The target is a rhodanese-like domain-containing protein from Bacteroidales, possibly just one domain of it, with this sequence: MFNFLKTIMSPTSPEKLKELIGKGAELIDVRTREEYDEDHVAESRNIPLDEVALSLAQFDKEKTYVVVCVSGRRSGEAVNILKKEGFMNVHNGGSWNSFLE

We begin with a 73-residue minibinder: QNLTAEDVSTLRQFFDYARKRAQAVLAEGPSRDASRLDASLLDLARKLENGETGASFFRQFDEALALFAKLFP

Folding the sequences together gives this model.
Amino acid sequence: MFNFLKTIMSPTSPEKLKELIGKGAELIDVRTREEYDEDHVAESRNIPLDEVALSLAQFDKEKTYVVVCVSGRRSGEAVNILKKEGFMNVHNGGSWNSFLE
Amino acid sequence: QNLTAEDVSTLRQFFDYARKRAQAVLAEGPSRDASRLDASLLDLARKLENGETGASFFRQFDEALALFAKLFP
Repeated sequence: MFNFLKTIMSPTSPEKLKELIGKGAELIDVRTREEYDEDHVAESRNIPLDEVALSLAQFDKEKTYVVVCVSGRRSGEAVNILKKEGFMNVHNGGSWNSFLE
Repeated sequence: QNLTAEDVSTLRQFFDYARKRAQAVLAEGPSRDASRLDASLLDLARKLENGETGASFFRQFDEALALFAKLFP
């Protein structure tokens, strides 16, 4: 029950996130489609939080993912879901707009 | 409903974390929701340390989570 709190509280450090993105980690935006359509990181893929558990086939256990939302809450929940399903190379990246450049 | 030592540690960490998040909102200006969350989390933390973790504790915790999700979508 409470393991999801751990992933919300502990986003991956900015230094580690830069390293992961530089090595080809895929950016997953778990905000709603409406939020994503309004603005997003161009190379990110939108998989809304309520669809993550139903979209496991879209993830590869050998790949690294950085998951983002507005505040890091939804992305923390998504990371917990994915880790429970055996996707161990997933990171809470916090706010999507911190990856804009 | 029996909390493990790990559960208590996780809840303690979350209450502290969420209070700091709420206090950061309050530092930027008044917010009724952030004030309510901060007060609720303080009360929850006290109840946790006193072993007052019955049904009303979990009802209050669920309400705090909803308020946290409202402030930090």

Every structure we look at, and every shift in binding, comes from computation rather than experiment.

The site has two parts. The target's N-terminal stretch offers the greasy side chains F2, L5, I8 and M9, along with the charged K6. The binder lays its first helix along this stretch, with help from its third. Nearby, the target's V70, S71 and R73 meet the binder's C-terminal end. Each step is judged against the parent, the best design so far, and substitutions always refer to the binder.

## Step 1: L65M+P73H

If the binder takes on L65M+P73H, its engagement with the target will likely be impaired. In the parent, L65 only grazes target F4 and L5, while the terminal P73 rests on target V70 and hydrogen-bonds through its backbone to target S71. The variant cannot be placed reliably on the target. Losing proline's rigid ring may loosen that end, though the methionine could contribute too.

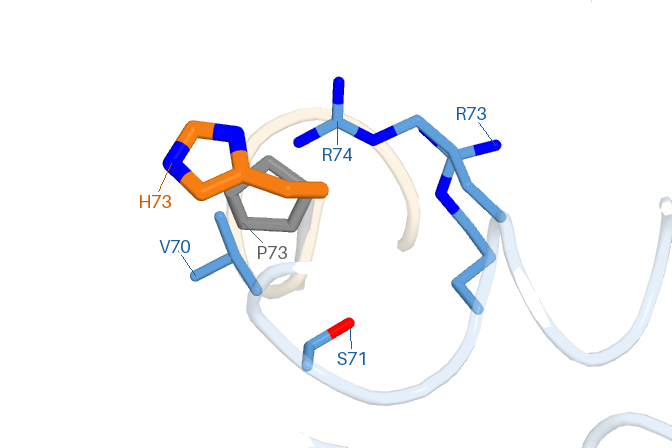
P73H overlaid on the parent's pose near target V70, S71 and R73, with the old side chain gray, the new one orange and target residues blue. Each close-up shows one of several predicted models, with close polar atoms joined by dashes; a bond that most other predictions lack is treated as absent in the text.

## Step 2: E6W+R21Q

Next comes E6W+R21Q, probably far looser than the parent. The binder's E6, on helix 1, forms a salt bridge with target K6, and R21 just brushes target S71. No dependable pose emerges for the variant. Tryptophan is bulky and uncharged, so the lost charge pair is a plausible cause.

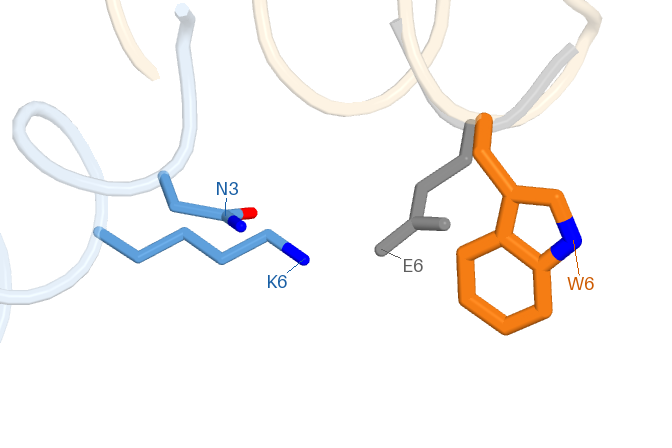
E6W on the parent's pose, beside target N3 and K6.

## Step 3: L3W+D7I

Predicted affinity following L3W+D7I turns out much lower. L3 in the opening loop and D7 on helix 1 both lie against target F2, and after the change the binding mode is uncertain. Adding grease around a phenylalanine sounds attractive, but a large indole and a branched isoleucine may not fit there.

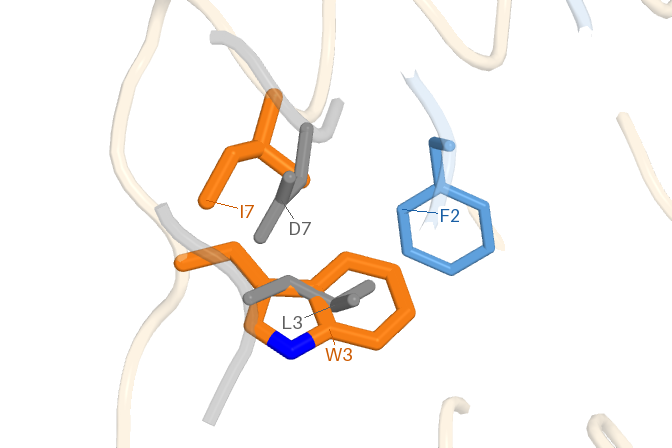
L3W and D7I on the parent's pose, around target F2.

## Step 4: F14L+A69L

We set F14L+A69L against the parent, and its modelled binding is far inferior. F14 on helix 1 covers target L5 and M9, and A69 on helix 3 sits against target R73. The variant finds no convincing position. Leucine may be too small to replace the ring, too large to replace the alanine, or both.

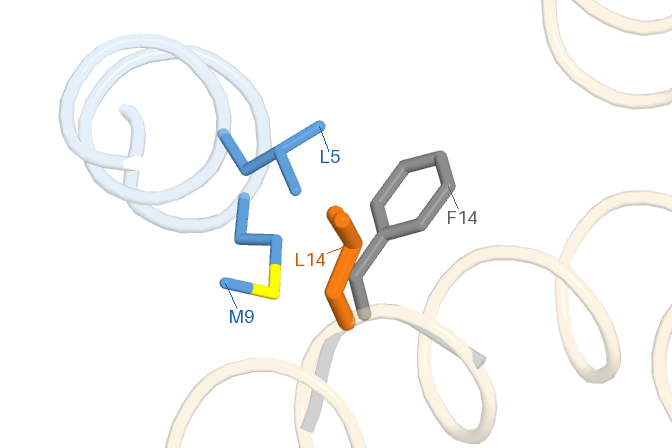
F14L on the parent's pose, facing target L5 and M9.

## Step 5: Y17F+F61Y

Y17F+F61Y probably impairs binding severely. One ring loses a hydroxyl and another gains one: Y17 on helix 1 lies on target M9, and F61 on helix 3 meets target F2. We get no trustworthy complex to inspect. Burying a hydroxyl without a partner is costly, which could be the trouble at 61, but this pair alone cannot tell us.

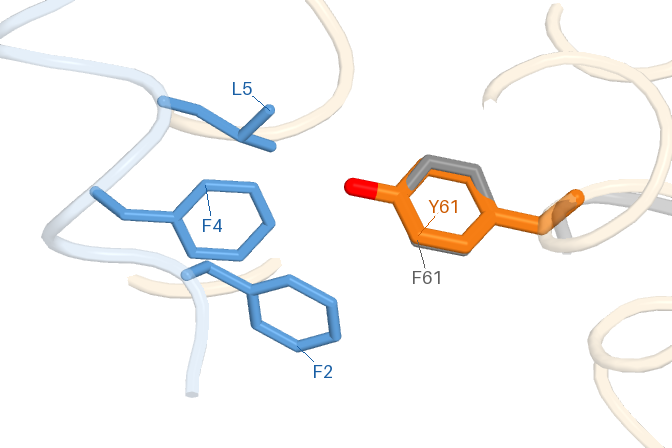
F61Y on the parent's pose, near target F2, F4 and L5.

## Step 6: F58K+F72D

With F58K+F72D, engagement will likely be greatly weakened. F58 on helix 3 is at the fringe of target F2, and F72 in the tail makes backbone hydrogen bonds to target S71 and R73. The variant's placement is unresolved. Trading two aromatic rings for charges may disturb the binder's own packing and the backbone it presents.

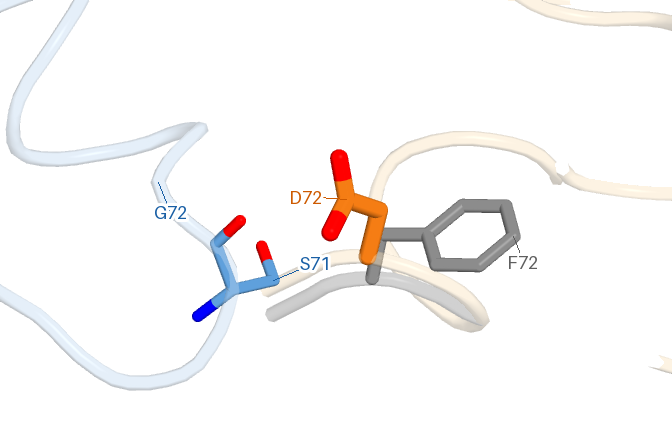
F72D on the parent's pose, next to target S71 and G72.

## Step 7: E28A+E49D

Now E28A+E49D, which is probably tighter than the parent. Neither position 28 on helix 1 nor position 49 on helix 2 touches the target consistently, before or after, so contacts do not explain the gain. Both substitutions go forward into the new parent.

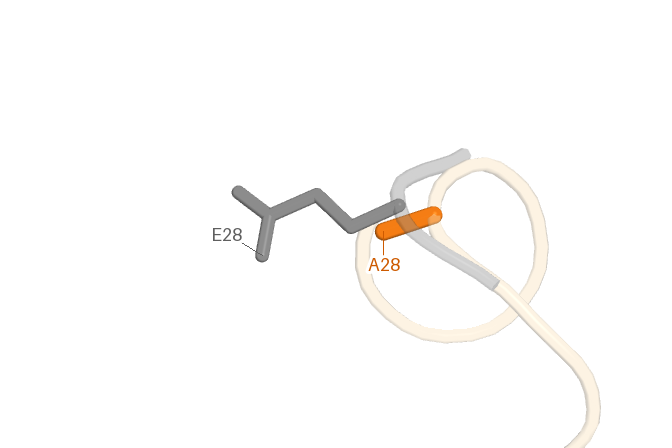
E28A, with no target residue close enough to draw.

## Step 8: Q13E+Y17M

After Q13E+Y17M, computed affinity is much lower. Both helix 1 positions touch target M9 in the parent, and both still do in the variant. So keeping a contact is not enough. A charge may be unwelcome beside the nonpolar M9, or a flexible chain may cover it less well than a flat ring.

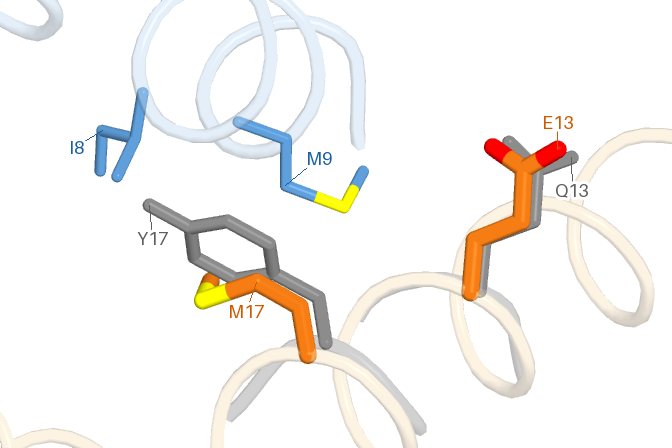
Y17M and Q13E, alongside target I8 and M9.

## Step 9: D7Y+F14P

Compared with the parent, D7Y+F14P is predicted to bind far more weakly. In this parent D7 touches target M1 as well as F2, while F14 still spans target L5 and M9. No clear pose survives. Proline removes the aromatic surface and tends to break a helix, a likely explanation, though the tyrosine may also crowd the target.

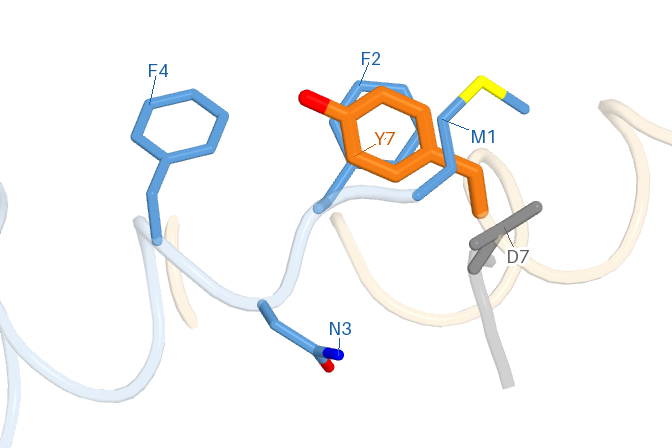
D7Y on the parent's pose, near target M1, F2, N3 and F4.

## Step 10: D7Y+L11V

D7Y+L11V probably does great harm to binding. D7 and L11 sit a helical turn apart, both against target F2, and the variant has no settled binding mode. The tyrosine fares badly even without the proline, but again it has company: valine is shorter than leucine and may leave a gap.

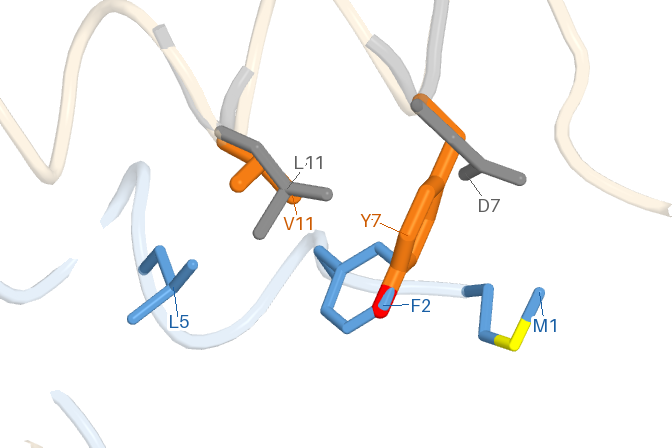
D7Y and L11V on the parent's pose, by target M1, F2 and L5.

## Step 11: F58S+P73V

Give the binder F58S+P73V, and its hold will likely be badly impaired. We cannot tell where the variant sits. Serine removes the ring at the edge of target F2, and valine replaces the proline that meets target V70 and S71. Each position has now lost out twice, suggesting that the ring, the proline or both help to shape the binder.

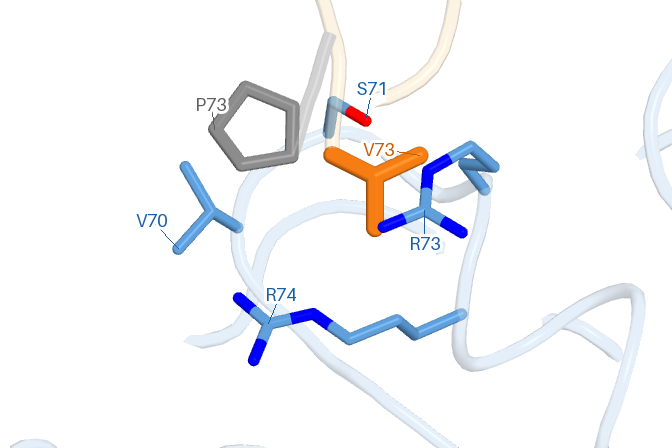
P73V on the parent's pose, near target V70, S71, R73 and R74.

## Step 12: Y17D+F61L

Then we have Y17D+F61L, probably much looser than the parent. The rings that lie on target M9 and F2 both go, and the complex becomes ill-defined. Aspartate is short and charged, a poor cover for methionine, while leucine may not reproduce the ring-to-ring fit with F2.

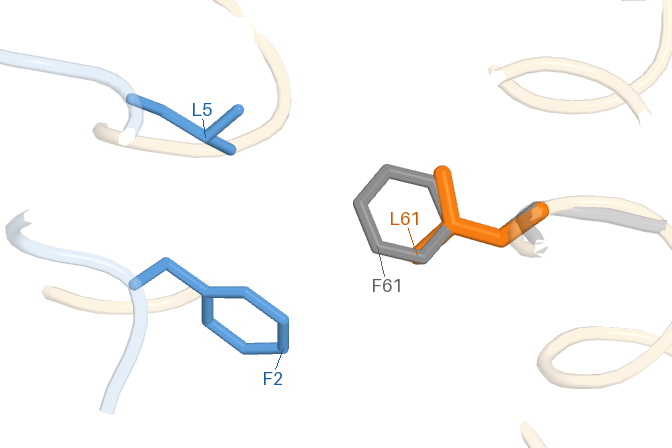
F61L on the parent's pose, facing target F2 and L5.

## Step 13: Q13T+F72N

Modelled affinity with Q13T+F72N comes out far lower. The parent's Q13 reaches target M9 and its F72 backbone bonds to target S71 and R73, but the variant's contacts cannot be read with confidence. Threonine may fall short of M9. Asparagine, like aspartate earlier, puts a small polar group where a ring may be steadying the tail.

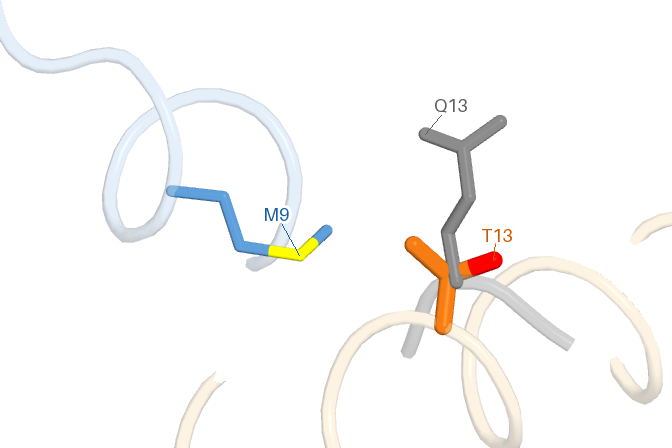
Q13T, beside target M9.

## Step 14: Y17F+A66K

When Y17F+A66K is set against the parent, its predicted binding is superior. F17 lies on target M9 just as the tyrosine did, and position 66 on helix 3 makes no lasting target contact either way. A plain aromatic ring should suit methionine, though we cannot divide the credit. Since Y17F is acceptable here, F61Y becomes the likelier culprit in step 5. Both substitutions join the parent.

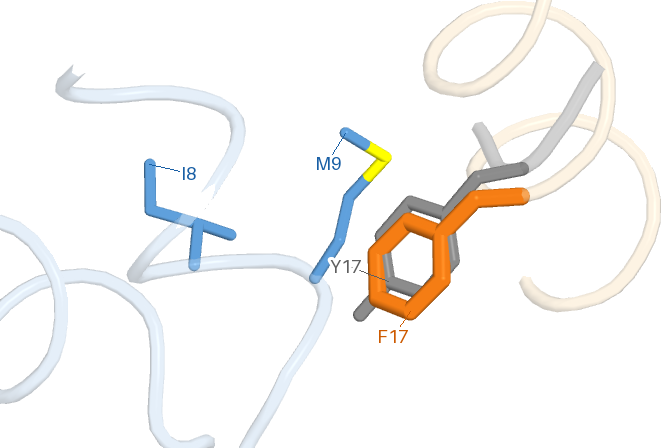
Y17F, next to target I8 and M9.

## Step 15: R21Q+F72D

R21Q+F72D probably weakens binding sharply. R21 has only a glancing contact with target S71, whereas F72 bonds to target S71 and R73, and the variant lacks a credible pose. Every polar replacement of F72 has come with a large predicted loss, which points toward the ring, though R21Q is not cleared.

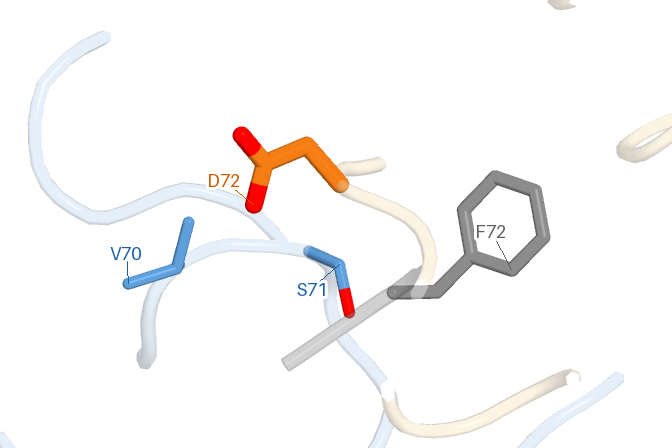
F72D on the parent's pose, near target V70 and S71.

## Step 16: E6D+R21V

If we make E6D+R21V, engagement will likely be enhanced. The binder's D6 keeps the salt bridge to target K6 with a shorter side chain. V21 gives up the light touch on target S71, and the binder's F72 now nestles against target I8, S71 and R73. Perhaps removing the long arginine lets that ring settle, although glutamine at 21 showed no such benefit in its pairings, and neither substitution is tested alone. We carry both forward.

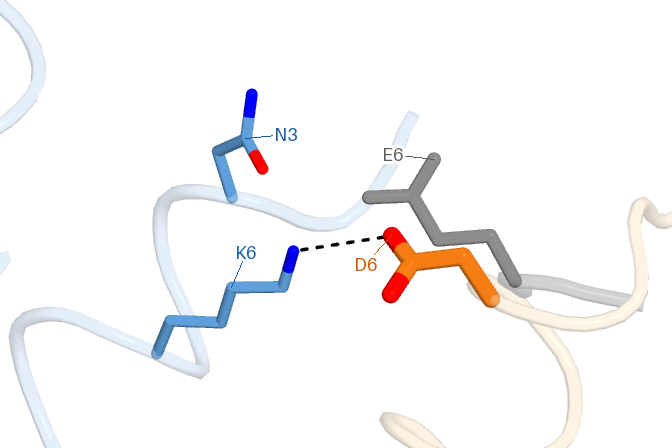
E6D, beside target N3 and K6.

## Step 17: L11V+F14I

Here is L11V+F14I, probably far looser than the parent. L11 meets target F2, F14 meets target L5 and M9, and the variant cannot be positioned with any assurance. Both replacements remain hydrophobic, but they are smaller and branch close to the backbone, so reach and shape seem to matter.

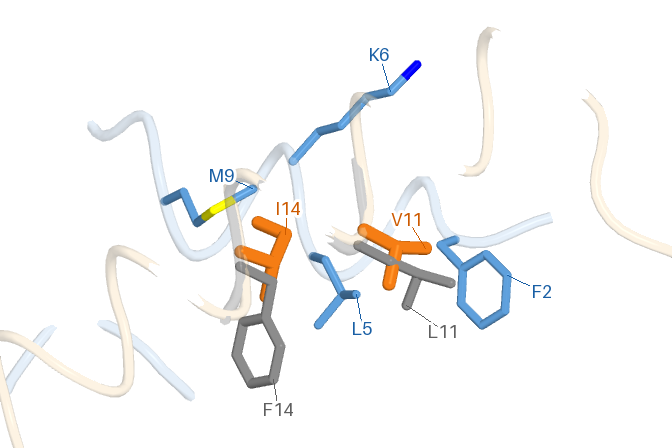
F14I and L11V on the parent's pose, near target F2, L5, K6 and M9.

## Step 18: F14L+L65K

Following F14L+L65K, expected affinity is much lower. Again the ring over target L5 and M9 is lost, and lysine brings a charge to the margin of target F4 and L5. No reliable pose results. Either could be responsible, but every variant lacking F14 has fared very poorly.

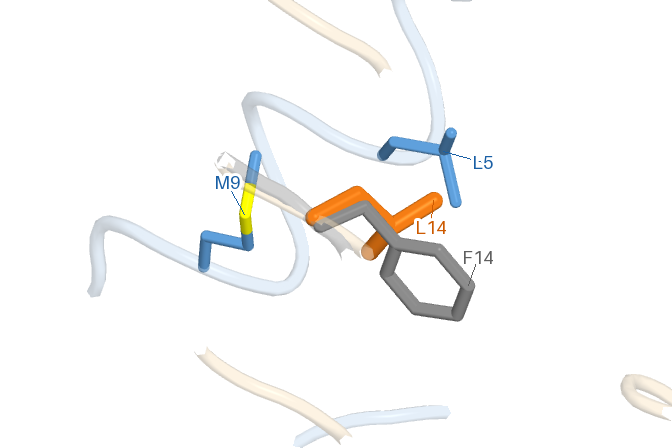
F14L on the parent's pose, by target L5 and M9.

## What this target wants

The best design is the one from step 16, carrying E6D+Y17F+R21V+E28A+E49D+A66K. It has a confidently modelled interface and is predicted to bind far better than the starting design: QNLTADDVSTLRQFFDFARKVAQAVLAAGPSRDASRLDASLLDLARKLDNGETGASFFRQFDEALKLFAKLFP

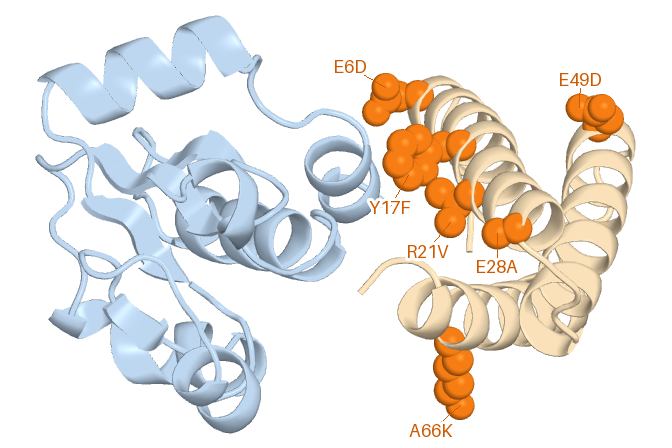
The final complex, with the target pale blue, the binder pale orange and side chains that differ from the start as orange spheres.

The predictions favor a closely fitted, largely nonpolar face against the target's N-terminal stretch. The binder's L3, D7, L11 and F61 surround target F2, with T10 reaching target F2, L5 and K6. They favor phenylalanine at 14 over target L5 and M9, and an aromatic ring at 17 with a neutral glutamine at 13 beside M9. An acidic side chain at binder position 6 pairs with target K6.

At the other end, they favor keeping the binder's F68 and F72 against target I8 and R73, a small A69 beside that arginine, and P73 on target V70, with the tail's backbone hydrogen-bonding to target S71 and R73.

What they disfavor is extra bulk around target F2, smaller side chains at binder positions 11 and 14, charges beside target M9, and polar replacements for the binder's F58, F61 and F72. All substitutions came in pairs, so these individual preferences remain inferences. The predicted gains come with conservative changes at the interface and with changes outside it, while the hydrophobic contacts stay in place.